# A nanobody against a molybdopterin synthase sulfur carrier subunit

The target is the molybdopterin synthase sulfur carrier subunit from Rhodanobacteraceae: MIHVHLRYFASFAEATGRDAETLMIDHQDGAALFATLSARFQFRMPMARVRLAVNDHFVDWTHRLQDGDHVVFIPPVSGG

The starting nanobody, numbered sequentially along its chain: QVQLVESGGGVVQTGDSLMLSCTVSGHTSSIKVLGWFRQTPRKQREFVAAIASESDTTIYGNSVKGRFTVSRDNAKNMVYLRMNSLKPEDTAVYFCAVATSGFVSITDADFYDYWGQGTQVTVSS

Structure prediction before any mutation:
């Protein structure tokens, strides 16, 4: 298992009821993590519209998460 | 099924150290995370610390980080919580708990499937 630190913004914070949390999870990529969280908290935004950031860098959804990673789901810029 | 029994609670003074133990039995191969929570009569259960069953990964609540240490001895099926520099606000019933899922929100008690009966720790000023 690995531990990851999530930060939630915008609709993700509303859906989860929190702005941050720590998860212990099996080894997986960002897509699998998003799918699990989306199913649990009923995210309204599909993965295709979201960017994955890990440790302050945008990465592909196939990025394998590492122990201690800081993970953020970045929604599209709606103001523009 | 998993059974958990805590021990080592008691009455101590501010600044003292205390070590809690949790004996784990039953279907221990299903365990993914071992954790400690605490509860006072007026508050919901508070996350204290957790350790992964198969690695050295440990997570601590902000109020105990630097003072408490969680560890395990898989050969003896034991989990430990060493509590240093105890304060009156550490007074609580301490529970060990285990999660068997491959997905655990560490600080959320609802993710832990099996719970001990708790042991009282009282820290006098």
């Amino acid at each position: 298992m690995i531990h990851v630190h999530l930060r939630y913004f915008a609709s993700f914070a509303e859906a989860t009821g929190r702005d941050a949390e720590t998860l212990m999870i099996d080894h997986q990529d960002g897509a699998a993590l998003f799918a699990t969280l989306s199913a649990r908290f009923q995210f309204r935004m599909p993965m295709a519209r979201v960017r994955l950031a890990v440790n302050d860098h945008f990465v592909d959804w196939t990025h394998r998460l590492q122990d201690g990673d800081h993970v953020v789901f970045i929604p599209p810029v709606s103001g523009g | 099924q998993v059974q958990l029994v805590e021990s080592g609670g008691g009455v101590v003074q501010t600044g003292d150290s205390l070590m809690l133990s949790c004996t784990v039995s039953g279907h221990t191969s299903s365990i993914k995370v071992l954790g400690w929570f605490r509860q006072t009569p007026r508050k919901q259960r508070e996350f204290v610390a957790a350790i992964a069953s198969e690695s050295d990964t440990t997570i601590y609540g902000n109020s105990v980080k630097g003072r408490f240490t969680v560890s395990r001895d898989n050969a003896k099926n034991m989990v430990y919580l060493r509590m240093n520099s105890l304060k009156p606000e550490d007074t609580a019933v301490y529970f060990c708990a285990v999660a068997t899922s491959g997905f655990v929100s560490i600080t959320d008690a609802d993710f832990y499937d099996y719970w001990g009966q708790g042991t009282q720790v009282t820290v006098s000023s």

All structures and binding outcomes here are computed from models of the complex, not measured.

## T57V and S105N

T57V and S105N render the binder less potent than the starting design in the prediction. In CDR2, valine keeps threonine's contacts with target H3 and M24. In CDR3, asparagine preserves serine's hydrogen bond to target E21 and also meets L23. Elsewhere, binder A52 loses target M24 and binder I106 loses target L23, which may account for the decline. The starting design remains the template.

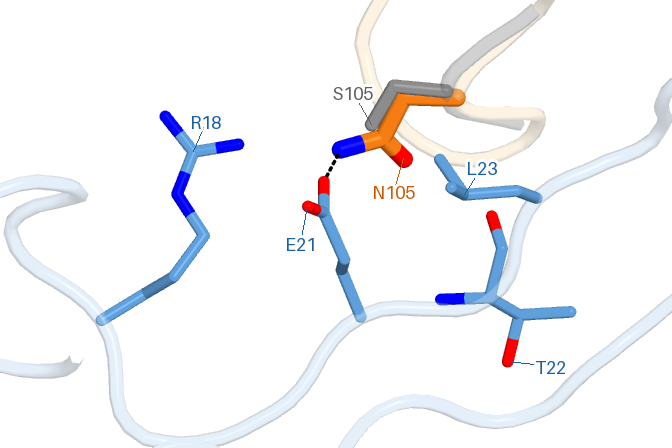
S105N, with the old side chain in gray, the new one in orange and target residues, including E21 and L23, in blue. Dashes in these pictures mark polar contacts in a single prediction; the text follows the consensus of the predictions, so the two can differ.

## I51F and V104W

In silico, the I51F/V104W variant's affinity falls far below the template's, and the model finds no reliable binding arrangement. Binder I51 in CDR2 has no consistent target contact, whereas V104 in CDR3 forms a backbone hydrogen bond with the backbone of target M24. Tryptophan may disturb that pairing, or phenylalanine may crowd the nanobody's own fold.

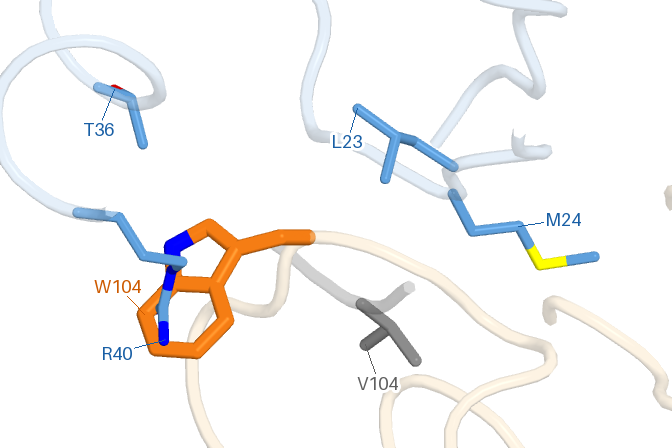
V104W overlaid on the template's pose, near target L23, M24 and R40.

## S105Y and F111R

Given S105Y and F111R in CDR3, the model expects greatly diminished binding. The variant has no dependable placement on the target. In the template, S105 hydrogen-bonds to target E21 and F111 rests against target R40. Tyrosine needs much more room than serine, and arginine would bring a positive charge toward R40, so either could be responsible.

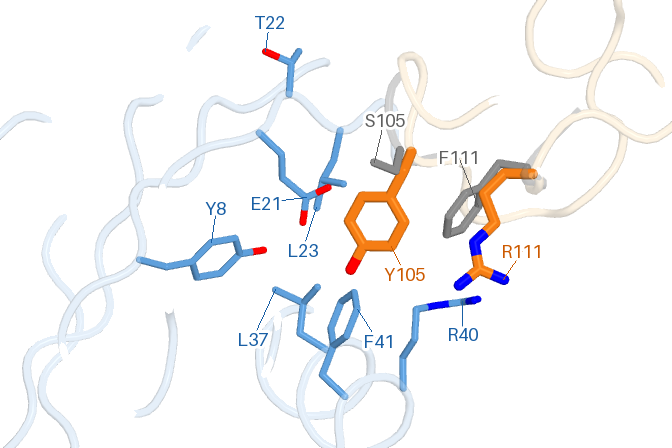
S105Y and F111R overlaid on the template's pose, near target E21, R40 and F41.

## S105R

S105R alone makes the binder more potent in the model, and this variant becomes the template. Serine's hydrogen bond to target E21 gives way to a salt bridge. The arginine also hydrogen-bonds to the backbone of target T16 and lies against R18, E21, L23 and F41. A long, flexible chain with a charged tip can serve both nonpolar and acidic partners, which apparently outweighs the nearby positive charge of target R18.

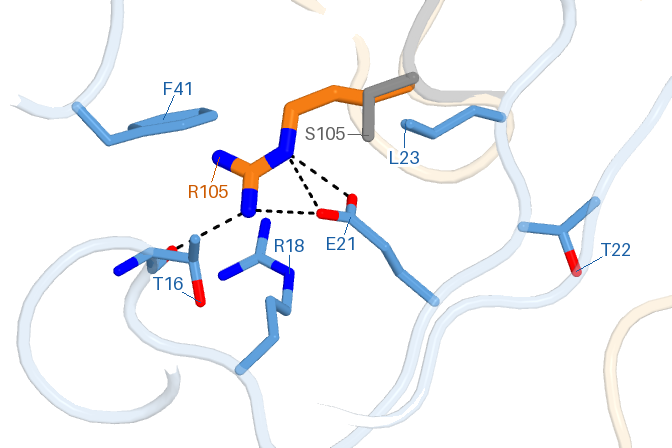
S105R among target T16, R18, E21, L23 and F41.

## A52P, G102A and F103S

The computed affinity drops sharply with A52P, G102A and F103S, and the binding mode becomes uncertain. Binder F103 in CDR3 normally nestles among target L23, I25, T36, L37 and R40, where a strand meets a helix. A small, polar serine would leave this largely hydrophobic site unfilled. The other mutations may contribute, since binder A52 has been a partner of target M24, and binder G102 makes a backbone hydrogen bond with target D26.

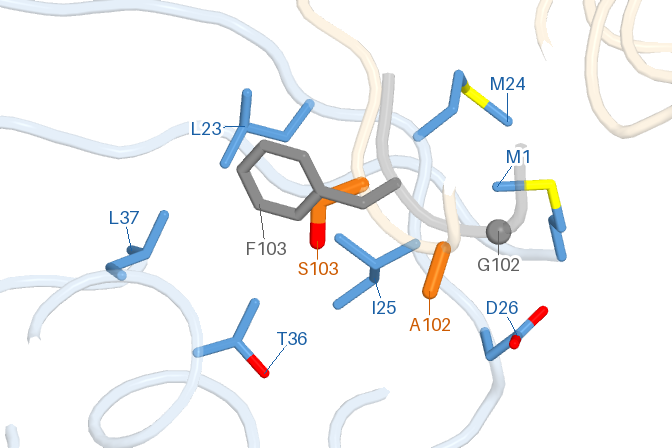
F103S and G102A near target L23, I25, D26 and L37.

## K32L, R105Q and F111H

With K32L, R105Q and F111H, binding is expected to be much weaker, and no convincing complex emerges. Neutral glutamine cannot reproduce the salt bridge from binder R105 to target E21, a plausible cost. The variant also replaces the CDR1 lysine that touches target M1 and the phenylalanine beside target R40, so the loss cannot be assigned to one position.

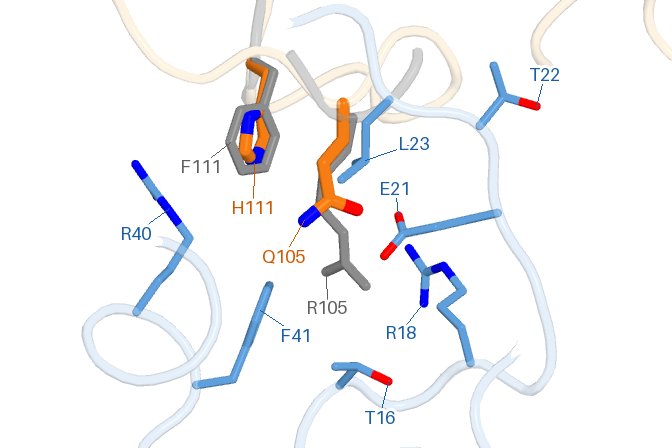
R105Q and F111H overlaid on the template's pose, near target T16, E21 and R40.

## T57K, S101Q and R105Y

T57K, S101Q and R105Y render the binder far less potent in the prediction, leaving its placement unresolved. In the current template, T57 touches target H3 and M24 and hydrogen-bonds to D67, while binder S101 in CDR3 only grazes target M1. Lysine might seem to suit D67, but it is much longer than threonine. Tyrosine at 105 also removes the charge that pairs with target E21.

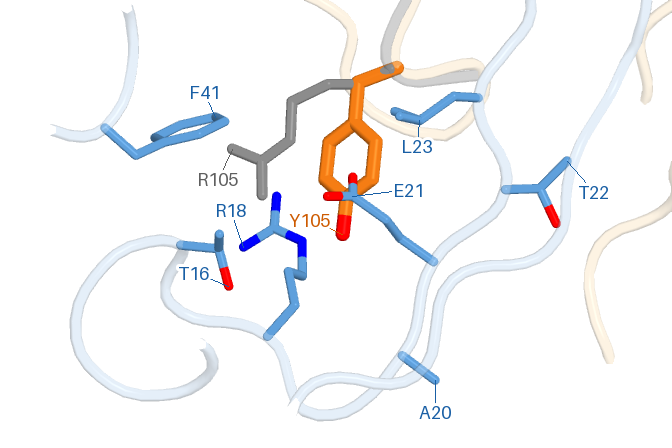
R105Y overlaid on the template's pose, near target T16, R18, E21 and F41.

## S101V, V104Y and D108Q

In silico, affinity declines steeply with S101V, V104Y and D108Q, all in CDR3. The model cannot settle on a complex. Binder D108 forms a salt bridge with target R18 in the template, which glutamine cannot supply. Tyrosine places another large ring where the binder's backbone pairs with target M24. Both look more disruptive than replacing the peripheral S101, though their effects are not separated.

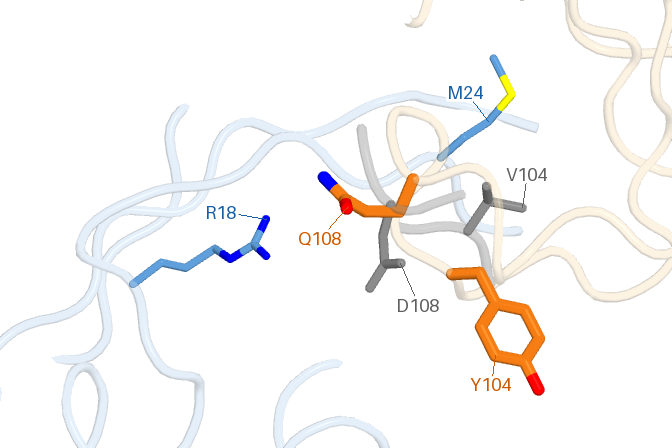
V104Y and D108Q with target M24 and R18.

## T57N and R105Y

Given T57N and R105Y, the model expects much poorer binding and offers no trustworthy geometry. Asparagine stays polar at the position facing target H3 and D67, but changes its shape. Tyrosine at binder 105 has now accompanied a large decline with different sets of partner mutations, suggesting that a rigid, neutral ring fits poorly beside target E21.

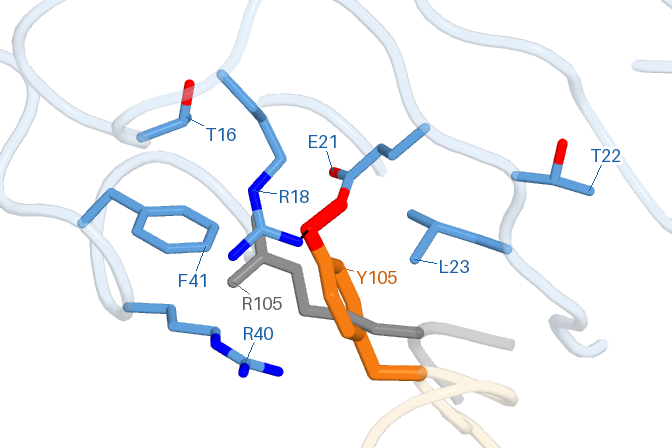
R105Y near target R18, E21, L23 and F41.

## F103M

F103M by itself leaves the binder far less potent in the model. Methionine reaches the same target residues as phenylalanine: L23, I25, T36, L37 and R40. Binder K32 gains a salt bridge with target D26, while binder D108 loses its bridge to target R18. These changes do not readily explain so large a drop. A flat, rigid ring probably fills the site better than a flexible chain, even with identical neighbors.

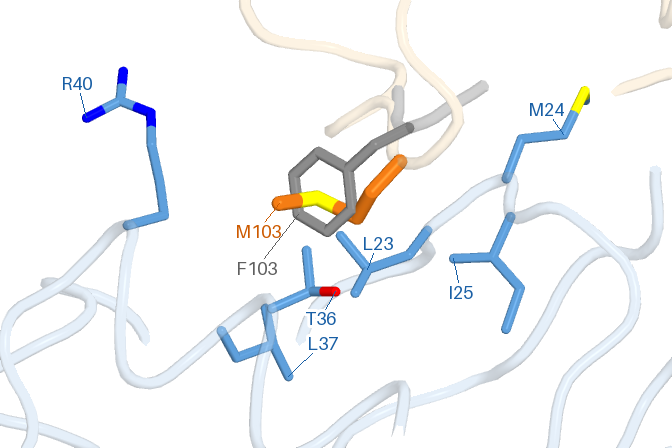
F103M among target L23, I25, T36, L37 and R40.

## E54N, I106V and F111D

The computed affinity of the E54N/I106V/F111D variant improves over the template's, and all three mutations carry forward. In CDR2, E54 has no lasting contact, but asparagine hydrogen-bonds to the backbone of target M1. In CDR3, valine retains isoleucine's backbone bond to target T22 and its contacts with T22 and M24, and adds L23. Aspartate at 111 turns a packing contact with target R40 into a salt bridge.

Binder K32 also pairs with target D26 and binder V33 meets target M1, although binder R105 now lies near the like charge of target R40. No single mutation can be credited.

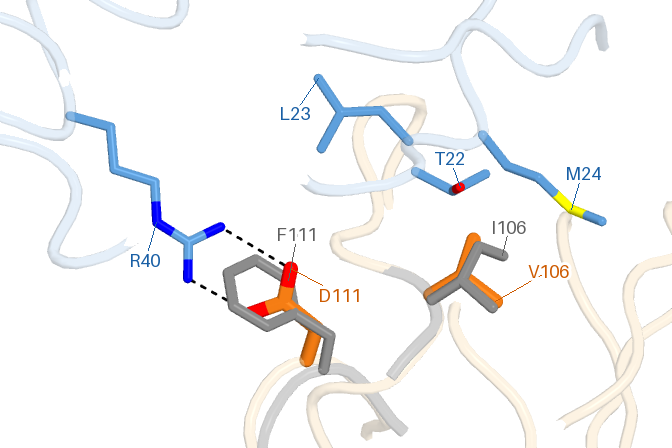
I106V and F111D with target T22, L23, M24 and R40.

## R105P

With R105P, binding is expected to weaken. Proline keeps only the contact with target L23, giving up the E21 salt bridge, the T16 hydrogen bond and the packing against R18, R40 and F41. Binder V106 loses target L23, and binder D108 ends up near the like-charged target E21. This single mutation supports the view that arginine's reach and charge outweigh its positive neighbors.

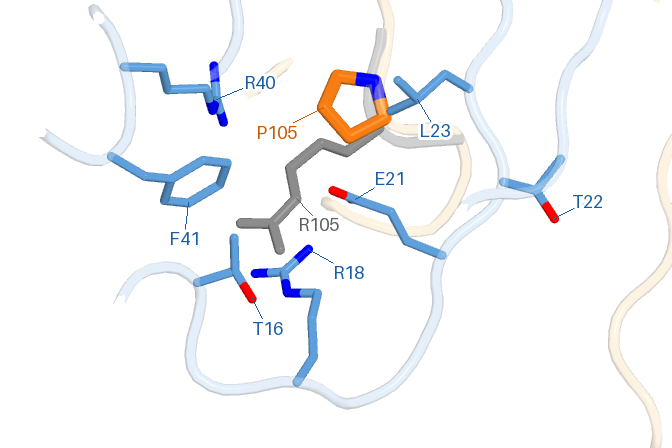
R105P near target T16, E21, L23 and F41.

## V33P and G102K

V33P and G102K lower the binder's predicted potency. Proline in CDR1 keeps valine's contacts with target M1 and M24. Lysine retains glycine's backbone bond to target D26 and lies against that residue, but forms no salt bridge. Binder K32 loses its own bridge to D26, while binder A52 regains target M24. The lost charge pair may matter, but the contacts give no clear explanation.

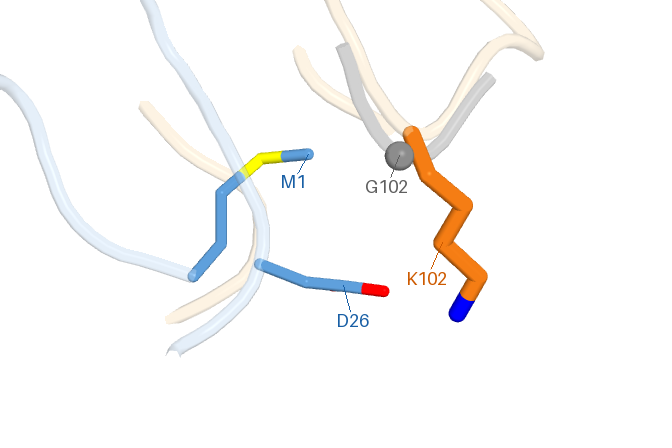
G102K beside target D26 and M1.

## G102L and V104F

In silico, the G102L/V104F variant's affinity is far below the template's. The backbone bonds to target D26 and M24 both survive, and phenylalanine adds contacts with target M1 and M24. However, binder K32 loses its salt bridge with D26, and binder V33 loses M1. The ring may displace CDR1, and leucine offers nothing to the acidic D26. Every aromatic tried at 104 accompanies a large decline, though always alongside other mutations.

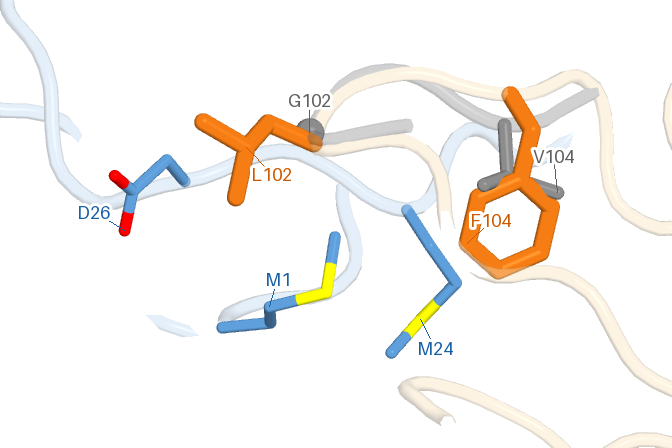
V104F and G102L near target M1, M24 and D26.

## R105T, V106L and D111Y

Given R105T, V106L and D111Y, the model expects severely diminished binding. Of arginine's partners, threonine reaches only target L23. Leucine touches target M24 but loses T22 and L23, including the backbone bond to T22, perhaps because the β-branched valine better supports an extended strand. Tyrosine lies against target R40 and hydrogen-bonds to it in place of the salt bridge. Binder D108 also loses target R18, so much of the CDR3 network unravels together.

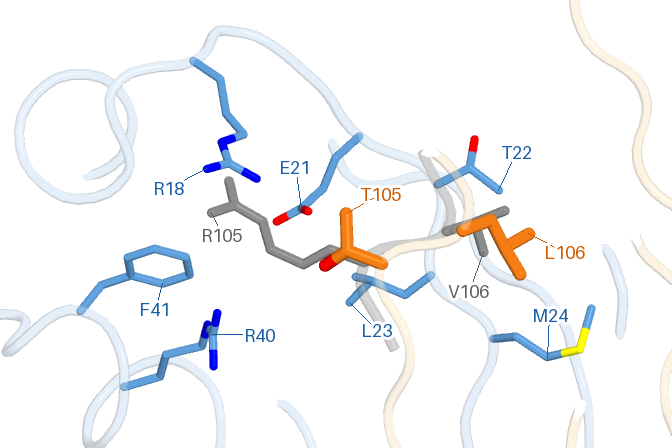
R105T and V106L near target E21, T22, L23 and M24.

## T57S and G102R

T57S and G102R render the binder more potent in the prediction, and this variant becomes the template. Serine keeps threonine's hydrogen bond to target D67, bonds to both the backbone and side chain of H3, and touches M24. Losing the methyl group may let the hydroxyl approach more closely. Arginine trades glycine's backbone bond to target D26 for packing and a salt bridge, which lysine did not form.

Binder K32 gives up its bridge to D26 and binder V33 loses target M1, while binder A52 regains target M24 and binder R105 moves clear of target R40. Either mutation, or both, could supply the gain.

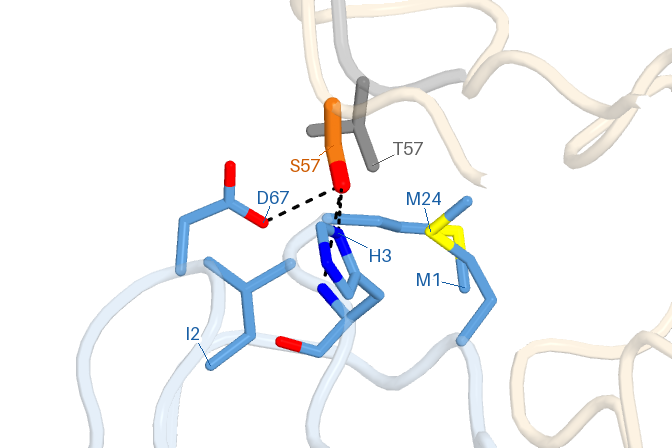
T57S near target H3, M24 and D67.

## K32R, S57G and T58I

The computed affinity declines with K32R, S57G and T58I. Arginine touches target M1 just as lysine does, and CDR2 position 58 merely shifts a glancing contact from target H3 to M24. Glycine loses serine's hydrogen bonds to target H3 and D67, the likeliest cause. Binder V33 regains target M1 and binder D111 bridges to target R40, evidently without compensating.

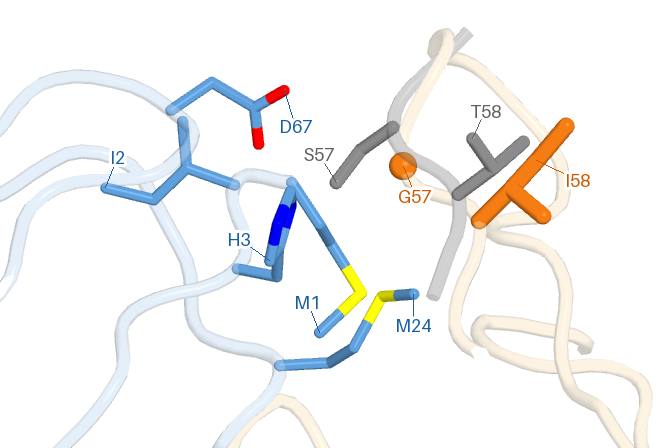
S57G and T58I near target H3, M24 and D67.

## What the target asks of a binder

The best design carries E54N, T57S, G102R, S105R, I106V and F111D. It is predicted to bind far better than the starting nanobody, with a confidently modeled interface.

Its sequence is: QVQLVESGGGVVQTGDSLMLSCTVSGHTSSIKVLGWFRQTPRKQREFVAAIASNSDSTIYGNSVKGRFTVSRDNAKNMVYLRMNSLKPEDTAVYFCAVATSRFVRVTDADDYDYWGQGTQVTVSS

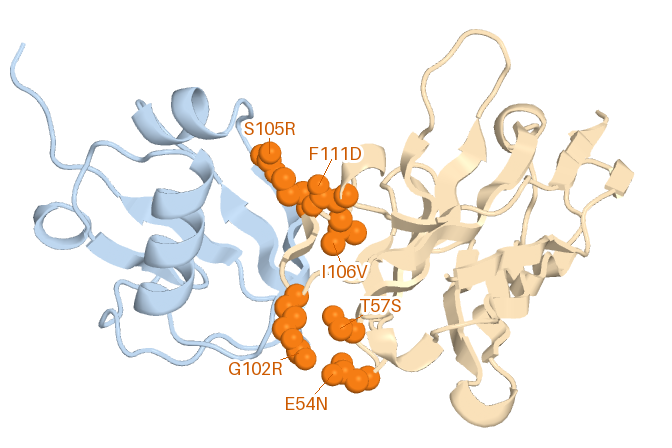
The final complex, with the target in pale blue, the binder in pale orange and the side chains that differ from the start as orange spheres.

The predictions favor a CDR3 that runs along the target strand, with V104 and V106 making backbone bonds to target M24 and T22. Compact, β-branched side chains suit these positions. Between strand and helix, the site formed by target L23, I25, T36, L37 and R40 prefers phenylalanine at binder 103, where even methionine is a poor substitute.

Around this core, the model favors complementary charges: binder R105 with target E21, binder R102 with target D26, and binder D108 with target R18. The case for R105 is strongest, because single mutations test it in both directions. Aspartate at 111 is less certain, since its bridge to target R40 comes and goes and is absent from the final model.

In CDR2, the favored residues are small and polar, with N54 and S55 bonding to the backbone of target M1, and S57 to target H3 and D67. Binder V33, A52 and I59 cover target M24, while binder K32 rests against target M1.

The predictions argue against replacing F103 or R105. On the weaker evidence of combined mutations, they also disfavor aromatics at 104, leucine at 106, and removal of the hydroxyl at 57 or the negative charge at 108.